# Shaping a minibinder against a molybdopterin synthase sulfur carrier

A phenylalanine on a β-strand marks this site on the molybdopterin synthase sulfur carrier subunit of Gammaproteobacteria. Neighbouring strands contribute a second phenylalanine and a methionine, with charged residues around the rim and the C-terminal tail nearby. The interfaces described here came from models, and their effects on binding were calculated, never measured.

Target sequence: MRKRAGKAETGVHKDNSITILFFAKLRDELGVAEYQMAVDDELQSISDVKERLVSQGVQWQNSLADSGVMCAVNQEMVADDAKVKSGDEVAFFPPVTGG

Starting binder: SEEARKREFRRFLIVFIRLAKKILKKLKKAGDDEKKIEELLKKFNSKLDNFAELFKDFGDEEIIKLLKEKPKTKKELKESIKKKIKAFEEKLKQ

The predicted pose of the binder on its target:
């Protein structure tokens, strides 16, 4: 069992977690619109978020590893080295052409 | 759901507005630096393509038309950014 389709939750409350949103074809490909991720010592940047998501399986790797995937933190577009903190909202948007 | 889709539409408007404002600020700081201006022009046009794809399935022809209007010069870039910000901000009021 890697991950279930649909709305995925880590079982972690809003405290000490981030909310991850997937839009457009990313949502469709992953079968997940919203995902809660616990914040811990290992989760400090968007790169860390991506690595944790990608580790869930090949479908996640295929959808999120494309260099054209865009990311926003609290509705502001950021690069992969941007920091995340508890309560942040992290949104992923699909690439235009690499699909 | 219709509510979730409405929130998604509004989020895309906000993200675009903030990106466009950041590019406009960088354009003002660039002054007469023609290499920086060309870089910003390419960046903005690339983002117009990205957002046209994001907005494609919402059925708003006005937004799509605006995102497909691509500036070609520094003068056009500044005007295009301002026009698009204004139009998107008006959409948020609805």
């Amino acid at each position: 069992m890697r991950k279930r389709a649909g709305k995925a939750e880590t079982g972690v409350h809003k405290d000490n977690s981030i909310t991850i949103l997937f839009f457009a074809k990313l949502r469709d490909e992953l079968g997940v619109a919203e995902y809660q991720m616990a914040v811990d010592d290992e989760l400090q940047s968007i790169s860390d978020v991506k690595e944790r998501l990608v580790s869930q399986g090949v479908q996640w790797q295929n959808s999120l590893a494309d260099s054209g995937v865009m990311c926003a933190v609290n509705q502001e577009m950021v690069a992969d080295d941007a920091k995340v903190k508890s309560g942040d909202e992290v949104a992923f948007f699909p690439p235009v052409t690499g699909g | 759901s219709e509510e979730a889709r409405k929130r998604e539409f509004r989020r895309f408007l906000i993200v675009f507005i903030r990106l466009a404002k950041k590019i406009l600020k960088k354009l003002k700081k660039a002054g007469d630096d023609e290499k920086k201006i060309e870089e910003l022009l390419k960046k903005f046009n690339s983002k117009l393509d990205n957002f046209a794809e994001l907005f494609k399935d919402f059925g708003d022809e006005e937004i799509i038309k605006l995102l497909k209007e691509k500036p070609k010069t520094k003068k056009e870039l500044k005007e295009s950014i301002k026009k698009k910000i204004k139009a998107f901000e008006e959409k948020l009021k609805q």

The 94-residue helical binder laid its first helix across the target's Phe23, Phe93, Gln75 and Met77, while its second helix reached Met70 and Val96. Each mutant was made from, and compared with, the best design so far, called the template. All mutations were in the binder.

## 1. R11H/R18K/L19V

In helix 1, Arg11 lay against the target's Phe23 and formed a salt bridge with Glu89. Arg18 touched the target's Gln75 and hydrogen-bonded to the Asn74 backbone, and Leu19 rested on its Met77. R11H/R18K/L19V was a predicted loss for binding, and the starting design remained the template.

His11 met the target's Phe23, Gln75 and Ala91 but lacked the salt bridge, Lys18 moved to Glu76, and Val19 only grazed Met77. Helix 2 also lost contact with the target's Met70 and Met77. The shorter side chains may have covered the surface less well, but no single mutation could be blamed.

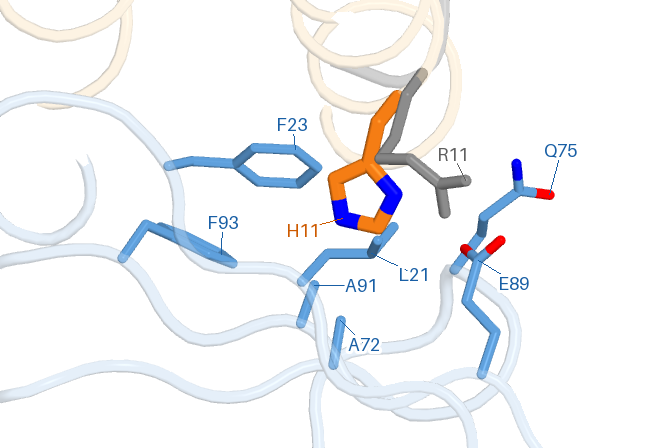
R11H is shown with the target's Phe23, Gln75, Glu89 and Ala91, the old side chain in gray, the new in orange and target residues in blue. Here and below, any dashes link polar atoms that lie close in one sampled model; some don't hold up in repeat predictions, and the text doesn't count them.

## 2. K22M

The binder was altered by K22M, at a helix 1 lysine that just brushed the target's Met77. Its predicted grip was greatly loosened, and the mutation was dropped.

The mutant could not be placed reliably on the target. So faint an original contact did not explain so large an effect.

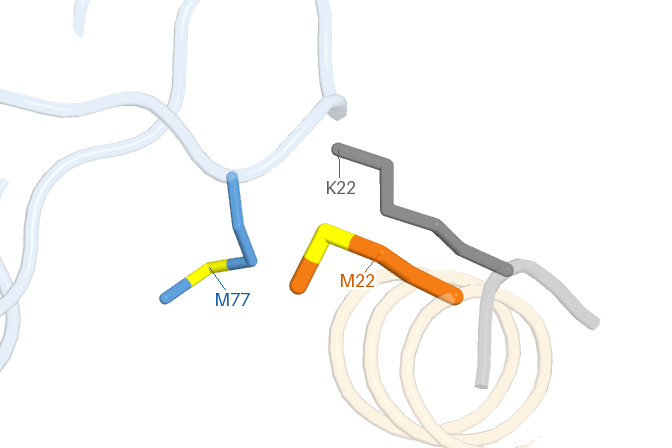
K22M is shown beside the target's Met77.

## 3. R11Y

R11Y replaced the arginine that touched the target's Phe23 and paired with Glu89. It yielded a tighter predicted binder, which became the template.

Tyr11 kept the contact with the target's Phe23, added Leu21, Gln75, Ala91 and Phe93, and hydrogen-bonded to Glu89. Tyrosine probably suited this mixed surface because its broad ring could cover the nonpolar residues while its hydroxyl still offered the glutamate a partner.

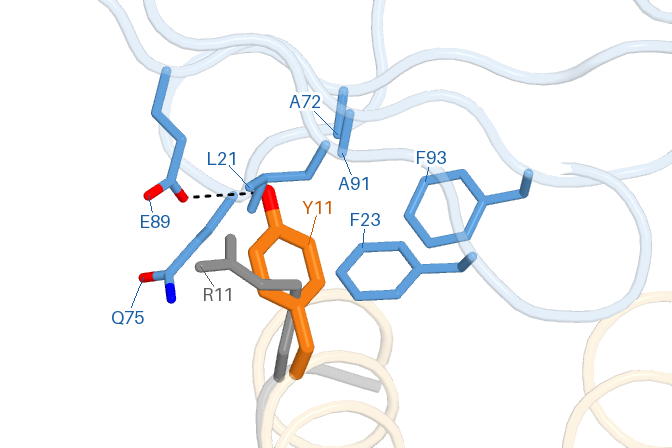
R11Y is shown among the target's Leu21, Phe23, Gln75, Glu89, Ala91 and Phe93.

## 4. R18Y

Arg18 lay along the target's Gln75 and hydrogen-bonded to the backbone of Asn74. R18Y was a computed gain for binding and was carried forward.

Tyr18 settled against the target's Met70 and Met77, and the binder shifted. Its Arg7 gained contact with the target's Leu21 and a salt bridge to Glu34, and Tyr11 came to rest on Glu89. In exchange, the binder's Glu8 lost a hydrogen bond to the Ala24 backbone, Phe12 left Phe93, and Val15 left Gln75. Flexible methionines fit well against aromatic rings, which may explain the gain, though the new pose could also have contributed.

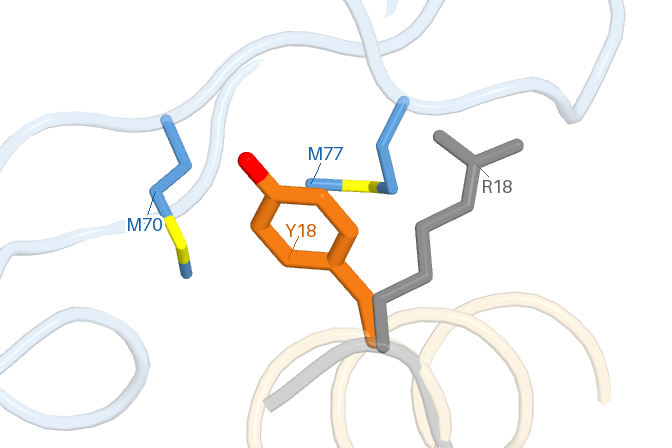
R18Y is shown with the target's Met70 and Met77, the old binder laid onto the new pose.

## 5. K78E

The binder was altered by K78E, reversing a charge in helix 4 that made no lasting contact with the target. Its modelled grip stayed about the same, and the template was retained.

Glu78 also had no consistent partner, so the position was probably too remote for its charge to matter.

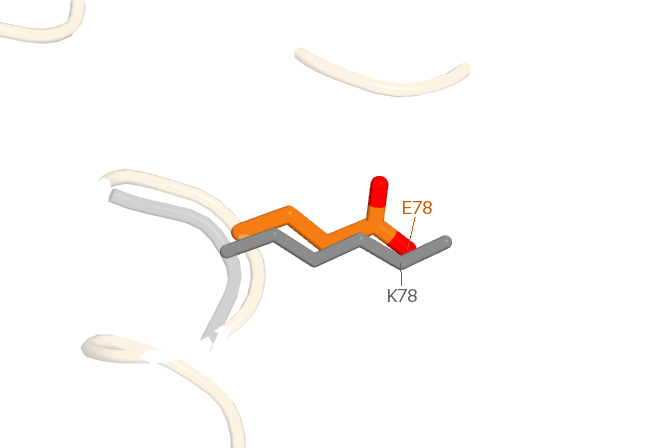
K78E is shown with no target residue near enough to draw.

## 6. Y11M

Tyr11 now touched the target's Phe23, Gln75, Glu89, Ala91 and Phe93 and hydrogen-bonded to Glu89. Y11M yielded a far looser predicted binder, so tyrosine stayed.

Met11 held only the target's Phe23 and Phe93, and the binder's Phe12 slipped off Phe23. Hydrophobicity alone was apparently insufficient, since methionine offered neither the ring's breadth nor its hydroxyl.

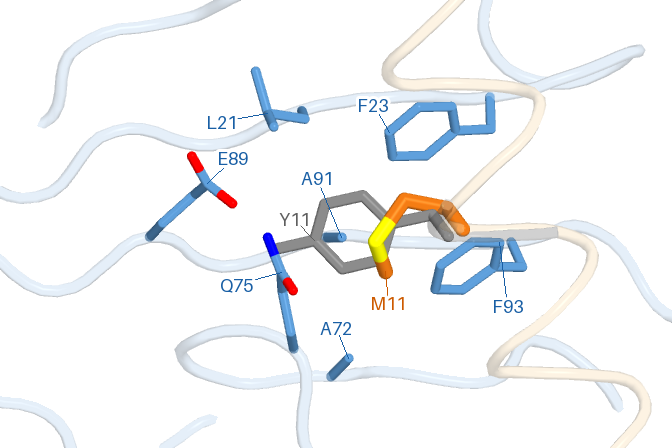
Y11M is shown with the target's Phe23, Gln75, Glu89, Ala91 and Phe93.

## 7. F12K

Phe12, in helix 1, leaned on the target's Phe23. F12K was a predicted loss for binding and was discarded.

Lys12 found no stable contact. A flexible, charged side chain likely gained little beside a phenylalanine, where the original had offered ring-to-ring packing.

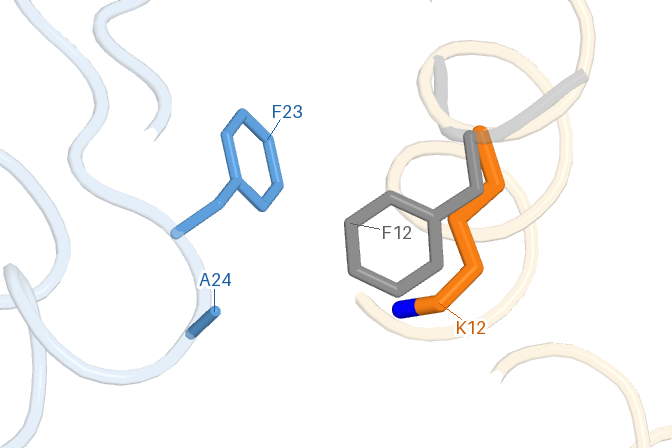
F12K is shown near the target's Phe23 and Ala24.

## 8. Y11R

The binder was altered by Y11R, returning arginine to the position where tyrosine spanned the target's Phe23, Phe93 and Glu89. Its computed grip was sharply loosened, and the template stood.

No trustworthy pose emerged, although the starting design had docked with Arg11. The arrangement adopted after R18Y may have depended more heavily on Tyr11. A residue tolerated in one background need not be tolerated in the next.

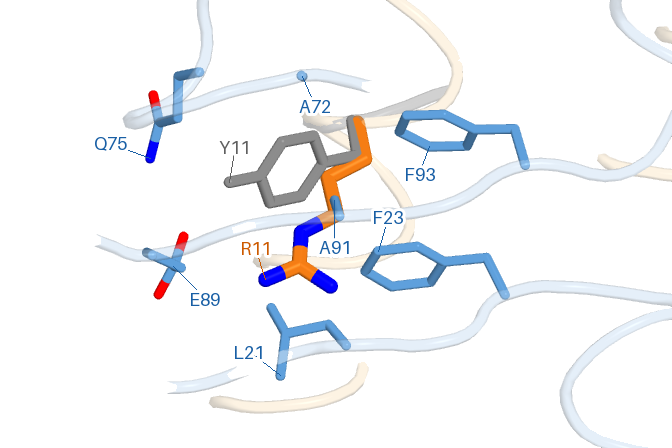
Y11R is shown near the target's Phe23, Glu89 and Phe93, with the mutant laid onto the template's pose.

## 9. E8G

Glu8, early in helix 1, touched the target's Phe23 and formed a salt bridge with Arg27. E8G yielded a looser modelled binder and was not kept.

Gly8 scarcely reached the target's Phe23 and could not pair with Arg27. The salt bridge from the binder's Arg7 to the target's Glu34 disappeared too. Losing these rim interactions probably accounted for the result, perhaps compounded by glycine's tendency to destabilize helices.

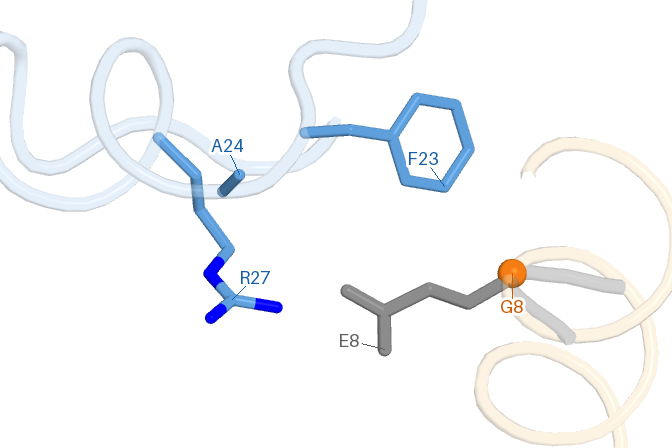
E8G is shown with the target's Phe23, Ala24 and Arg27.

## 10. K43D

Lys43, in helix 2, made only glancing contact with the target's terminal Gly99. K43D was roughly binding-neutral in the prediction, leaving the template unchanged.

Asp43 had no persistent contact. Elsewhere the binder's Leu19 gained the target's Val96, while Phe12 lost Phe23. These changes may have offset each other, and the lysine itself seemed to contribute little.

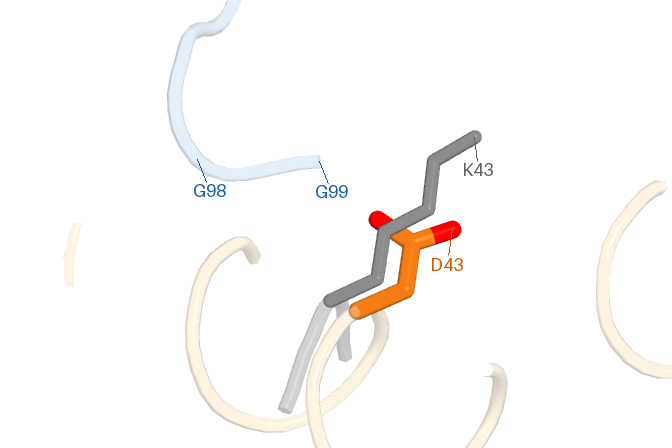
K43D is shown near the target's Gly98 and Gly99.

## 11. Y11I

The binder was altered by Y11I, replacing the ring that covered the target's Phe23, Gln75, Ala91 and Phe93 and the hydroxyl that bonded to Glu89. Its predicted grip became much looser, and the mutant was set aside.

Like methionine, Ile11 reached only the target's two phenylalanines. A new hydrogen bond from the binder's Arg10 to the target's Gln75 did not compensate. The short, branched side chain presumably could not bridge the nonpolar patch and its polar edge.

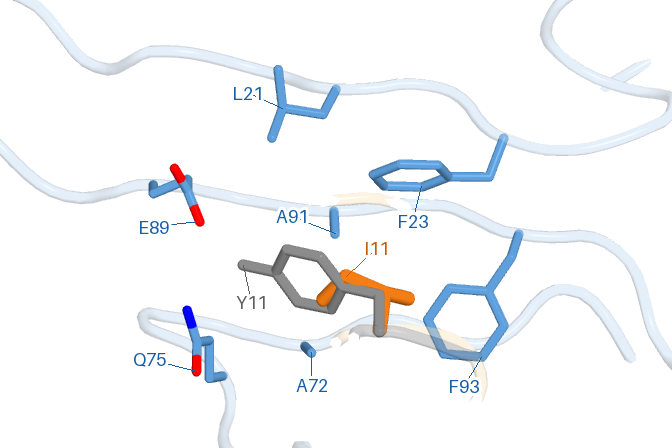
Y11I is shown among the target's Phe23, Gln75, Glu89, Ala91 and Phe93.

## 12. V15L/K47I/K65E

Val15, in helix 1, touched the target's Met70, Met77 and Phe93. Lys47, in helix 2, hydrogen-bonded to the target's Gly99 backbone, while Lys65, in helix 3, had no regular contact. V15L/K47I/K65E yielded a tighter predicted binder, and all three mutations entered the template.

Leu15 kept valine's partners and extended to the target's Val96. Ile47 traded the hydrogen bond for packing against the target's Thr97, Glu65 stayed out of contact, and the binder's Phe12 regained the target's Phe93. Fuller nonpolar coverage near the tail was a plausible cause, but none of these mutations was tested alone.

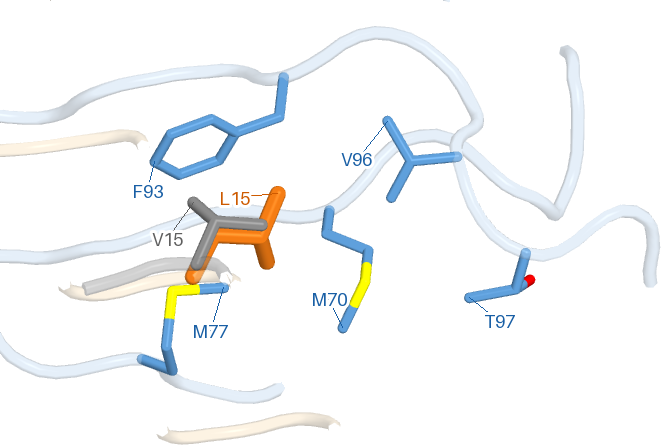
V15L is shown with the target's Met70, Met77, Phe93, Val96 and Thr97.

## 13. L19F

Leu19 now sat against the target's Met70 and Thr97. L19F was a computed loss for binding, and leucine was retained.

Phe19 kept both partners and added the target's Val96, so the contacts did not explain the loss. The rigid ring may have fitted awkwardly, since touching more residues need not mean fitting them better.

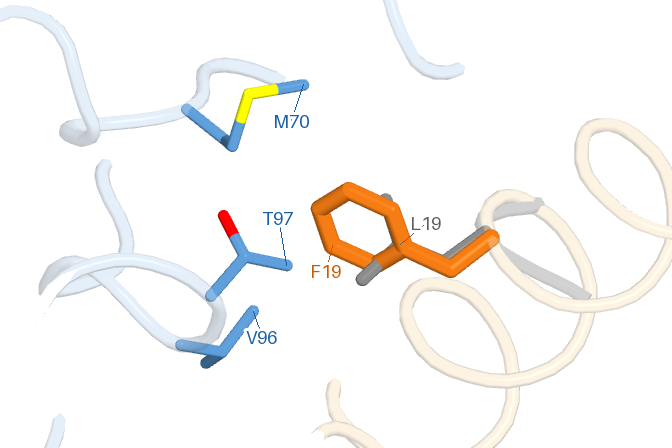
L19F is shown beside the target's Met70, Val96 and Thr97.

## 14. F12S

The binder was altered by F12S, removing a ring that now contacted both Phe23 and Phe93 of the target. Its modelled grip was greatly loosened, and the template was kept.

Ser12 made no sustained contact. Being small and polar, it probably left the aromatic patch uncovered, in keeping with the lysine result.

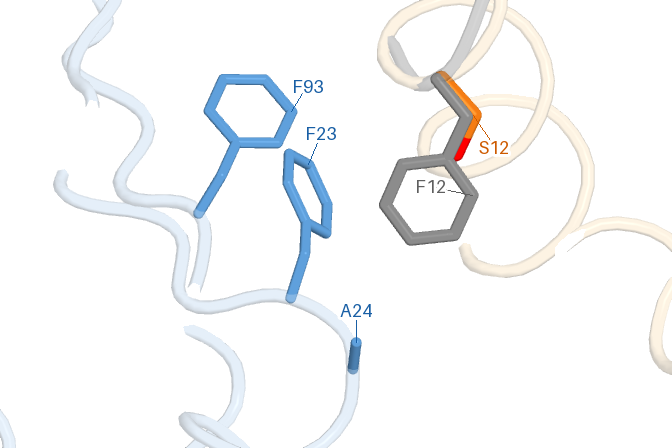
F12S is shown with the target's Phe23, Ala24 and Phe93.

## 15. F12I/I14R/N50S

Phe12 met the target's Phe23 and Phe93, and Ile14 its Gln75 and Met77. Asn50, in helix 2, touched the target's Val96 and hydrogen-bonded to its backbone. F12I/I14R/N50S yielded a looser predicted binder and went no further.

Ile12 only skimmed the target's Phe93. Arg14 hydrogen-bonded to the target's Gln75 but left Met77, while Ser50 preserved both interactions with Val96. The binder's Leu19 also lost the target's Thr97. Removing the ring was a likely contributor, given the other mutants at position 12, though its share could not be separated.

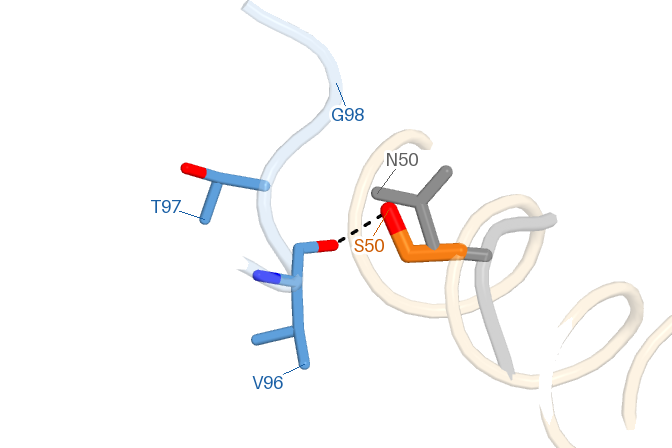
N50S is shown beside the target's Val96, Thr97 and Gly98.

## 16. Y11R/I14T/N50S

Tyr11 stretched from the target's Leu21 and Phe23 to Phe93 and Glu89. Ile14 touched the target's Gln75 and Met77, and Asn50 held its Val96. Y11R/I14T/N50S was a large predicted loss for binding, and the template stayed.

The model gave no dependable placement. Y11R alone had done the same in an earlier template, making it the leading suspect and leaving the other mutations' effects unknown.

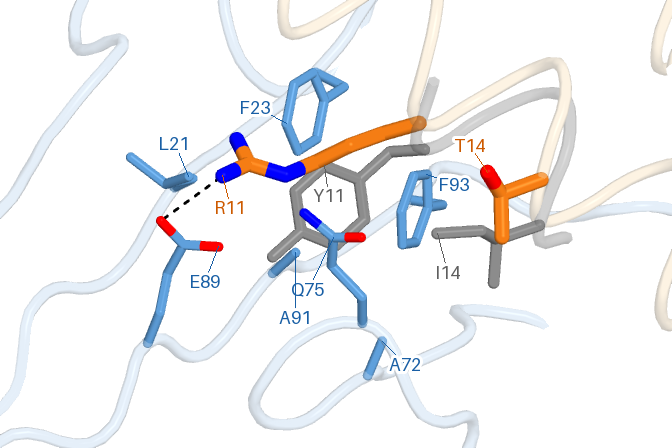
Y11R and I14T are shown near the target's Phe23, Gln75, Glu89 and Phe93.

## 17. L19A

The binder was altered by L19A, trimming the side chain that lay against the target's Met70 and Thr97. Its computed grip was loosened, and the mutation was dropped.

Ala19 lost the target's Met70 and hardly reached Thr97. With both alanine and phenylalanine faring worse, the position appeared to suit leucine's intermediate size and shape.

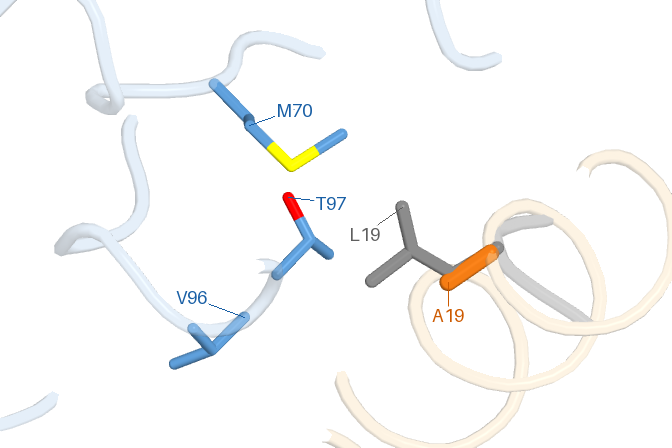
L19A is shown near the target's Met70, Val96 and Thr97.

## The final design

The best design overall was mutant 12, carrying R11Y/V15L/R18Y/K47I/K65E relative to the start. It was predicted to bind far better than the starting binder, with a confidently modelled interface.

Final binder: SEEARKREFRYFLILFIYLAKKILKKLKKAGDDEKKIEELLKKFNSILDNFAELFKDFGDEEIIELLKEKPKTKKELKESIKKKIKAFEEKLKQ

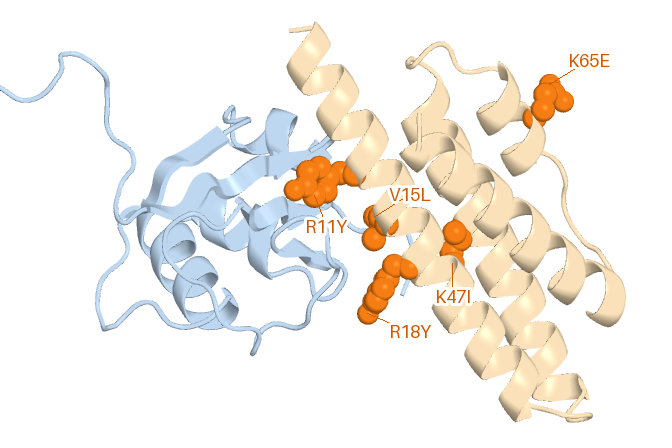
The final complex is shown with the target in pale blue, the binder in pale orange and side chains that differ from the start as orange spheres.

## What the predictions favored

Helix 1 carried most of the interface. The predictions favored tyrosine at binder position 11, covering the target's Phe23 and Phe93 while hydrogen-bonding to Glu89, and phenylalanine at 12 against the same rings. They also favored tyrosine at 18 over the target's Met70 and Met77, and leucine at 19 against Met70 and Thr97. At the rim, an acidic residue at 8 paired with the target's Arg27, and the binder's Arg7 paired with Glu34.

Leucine at 15 and isoleucine at 47 extended nonpolar contact to the target's Val96 and Thr97, though their support came only from a combined mutant. The binder's Ile14, Asn50 and Phe51 completed the interface without individual tests. Charge reversals at 43 and 78 mattered little.

The predictions argued against methionine, isoleucine or arginine at binder position 11, small polar or charged residues at 12, and glycine at 8. They likewise disfavored shrinking or enlarging Leu19 and, for reasons the contacts left unclear, placing methionine at 22.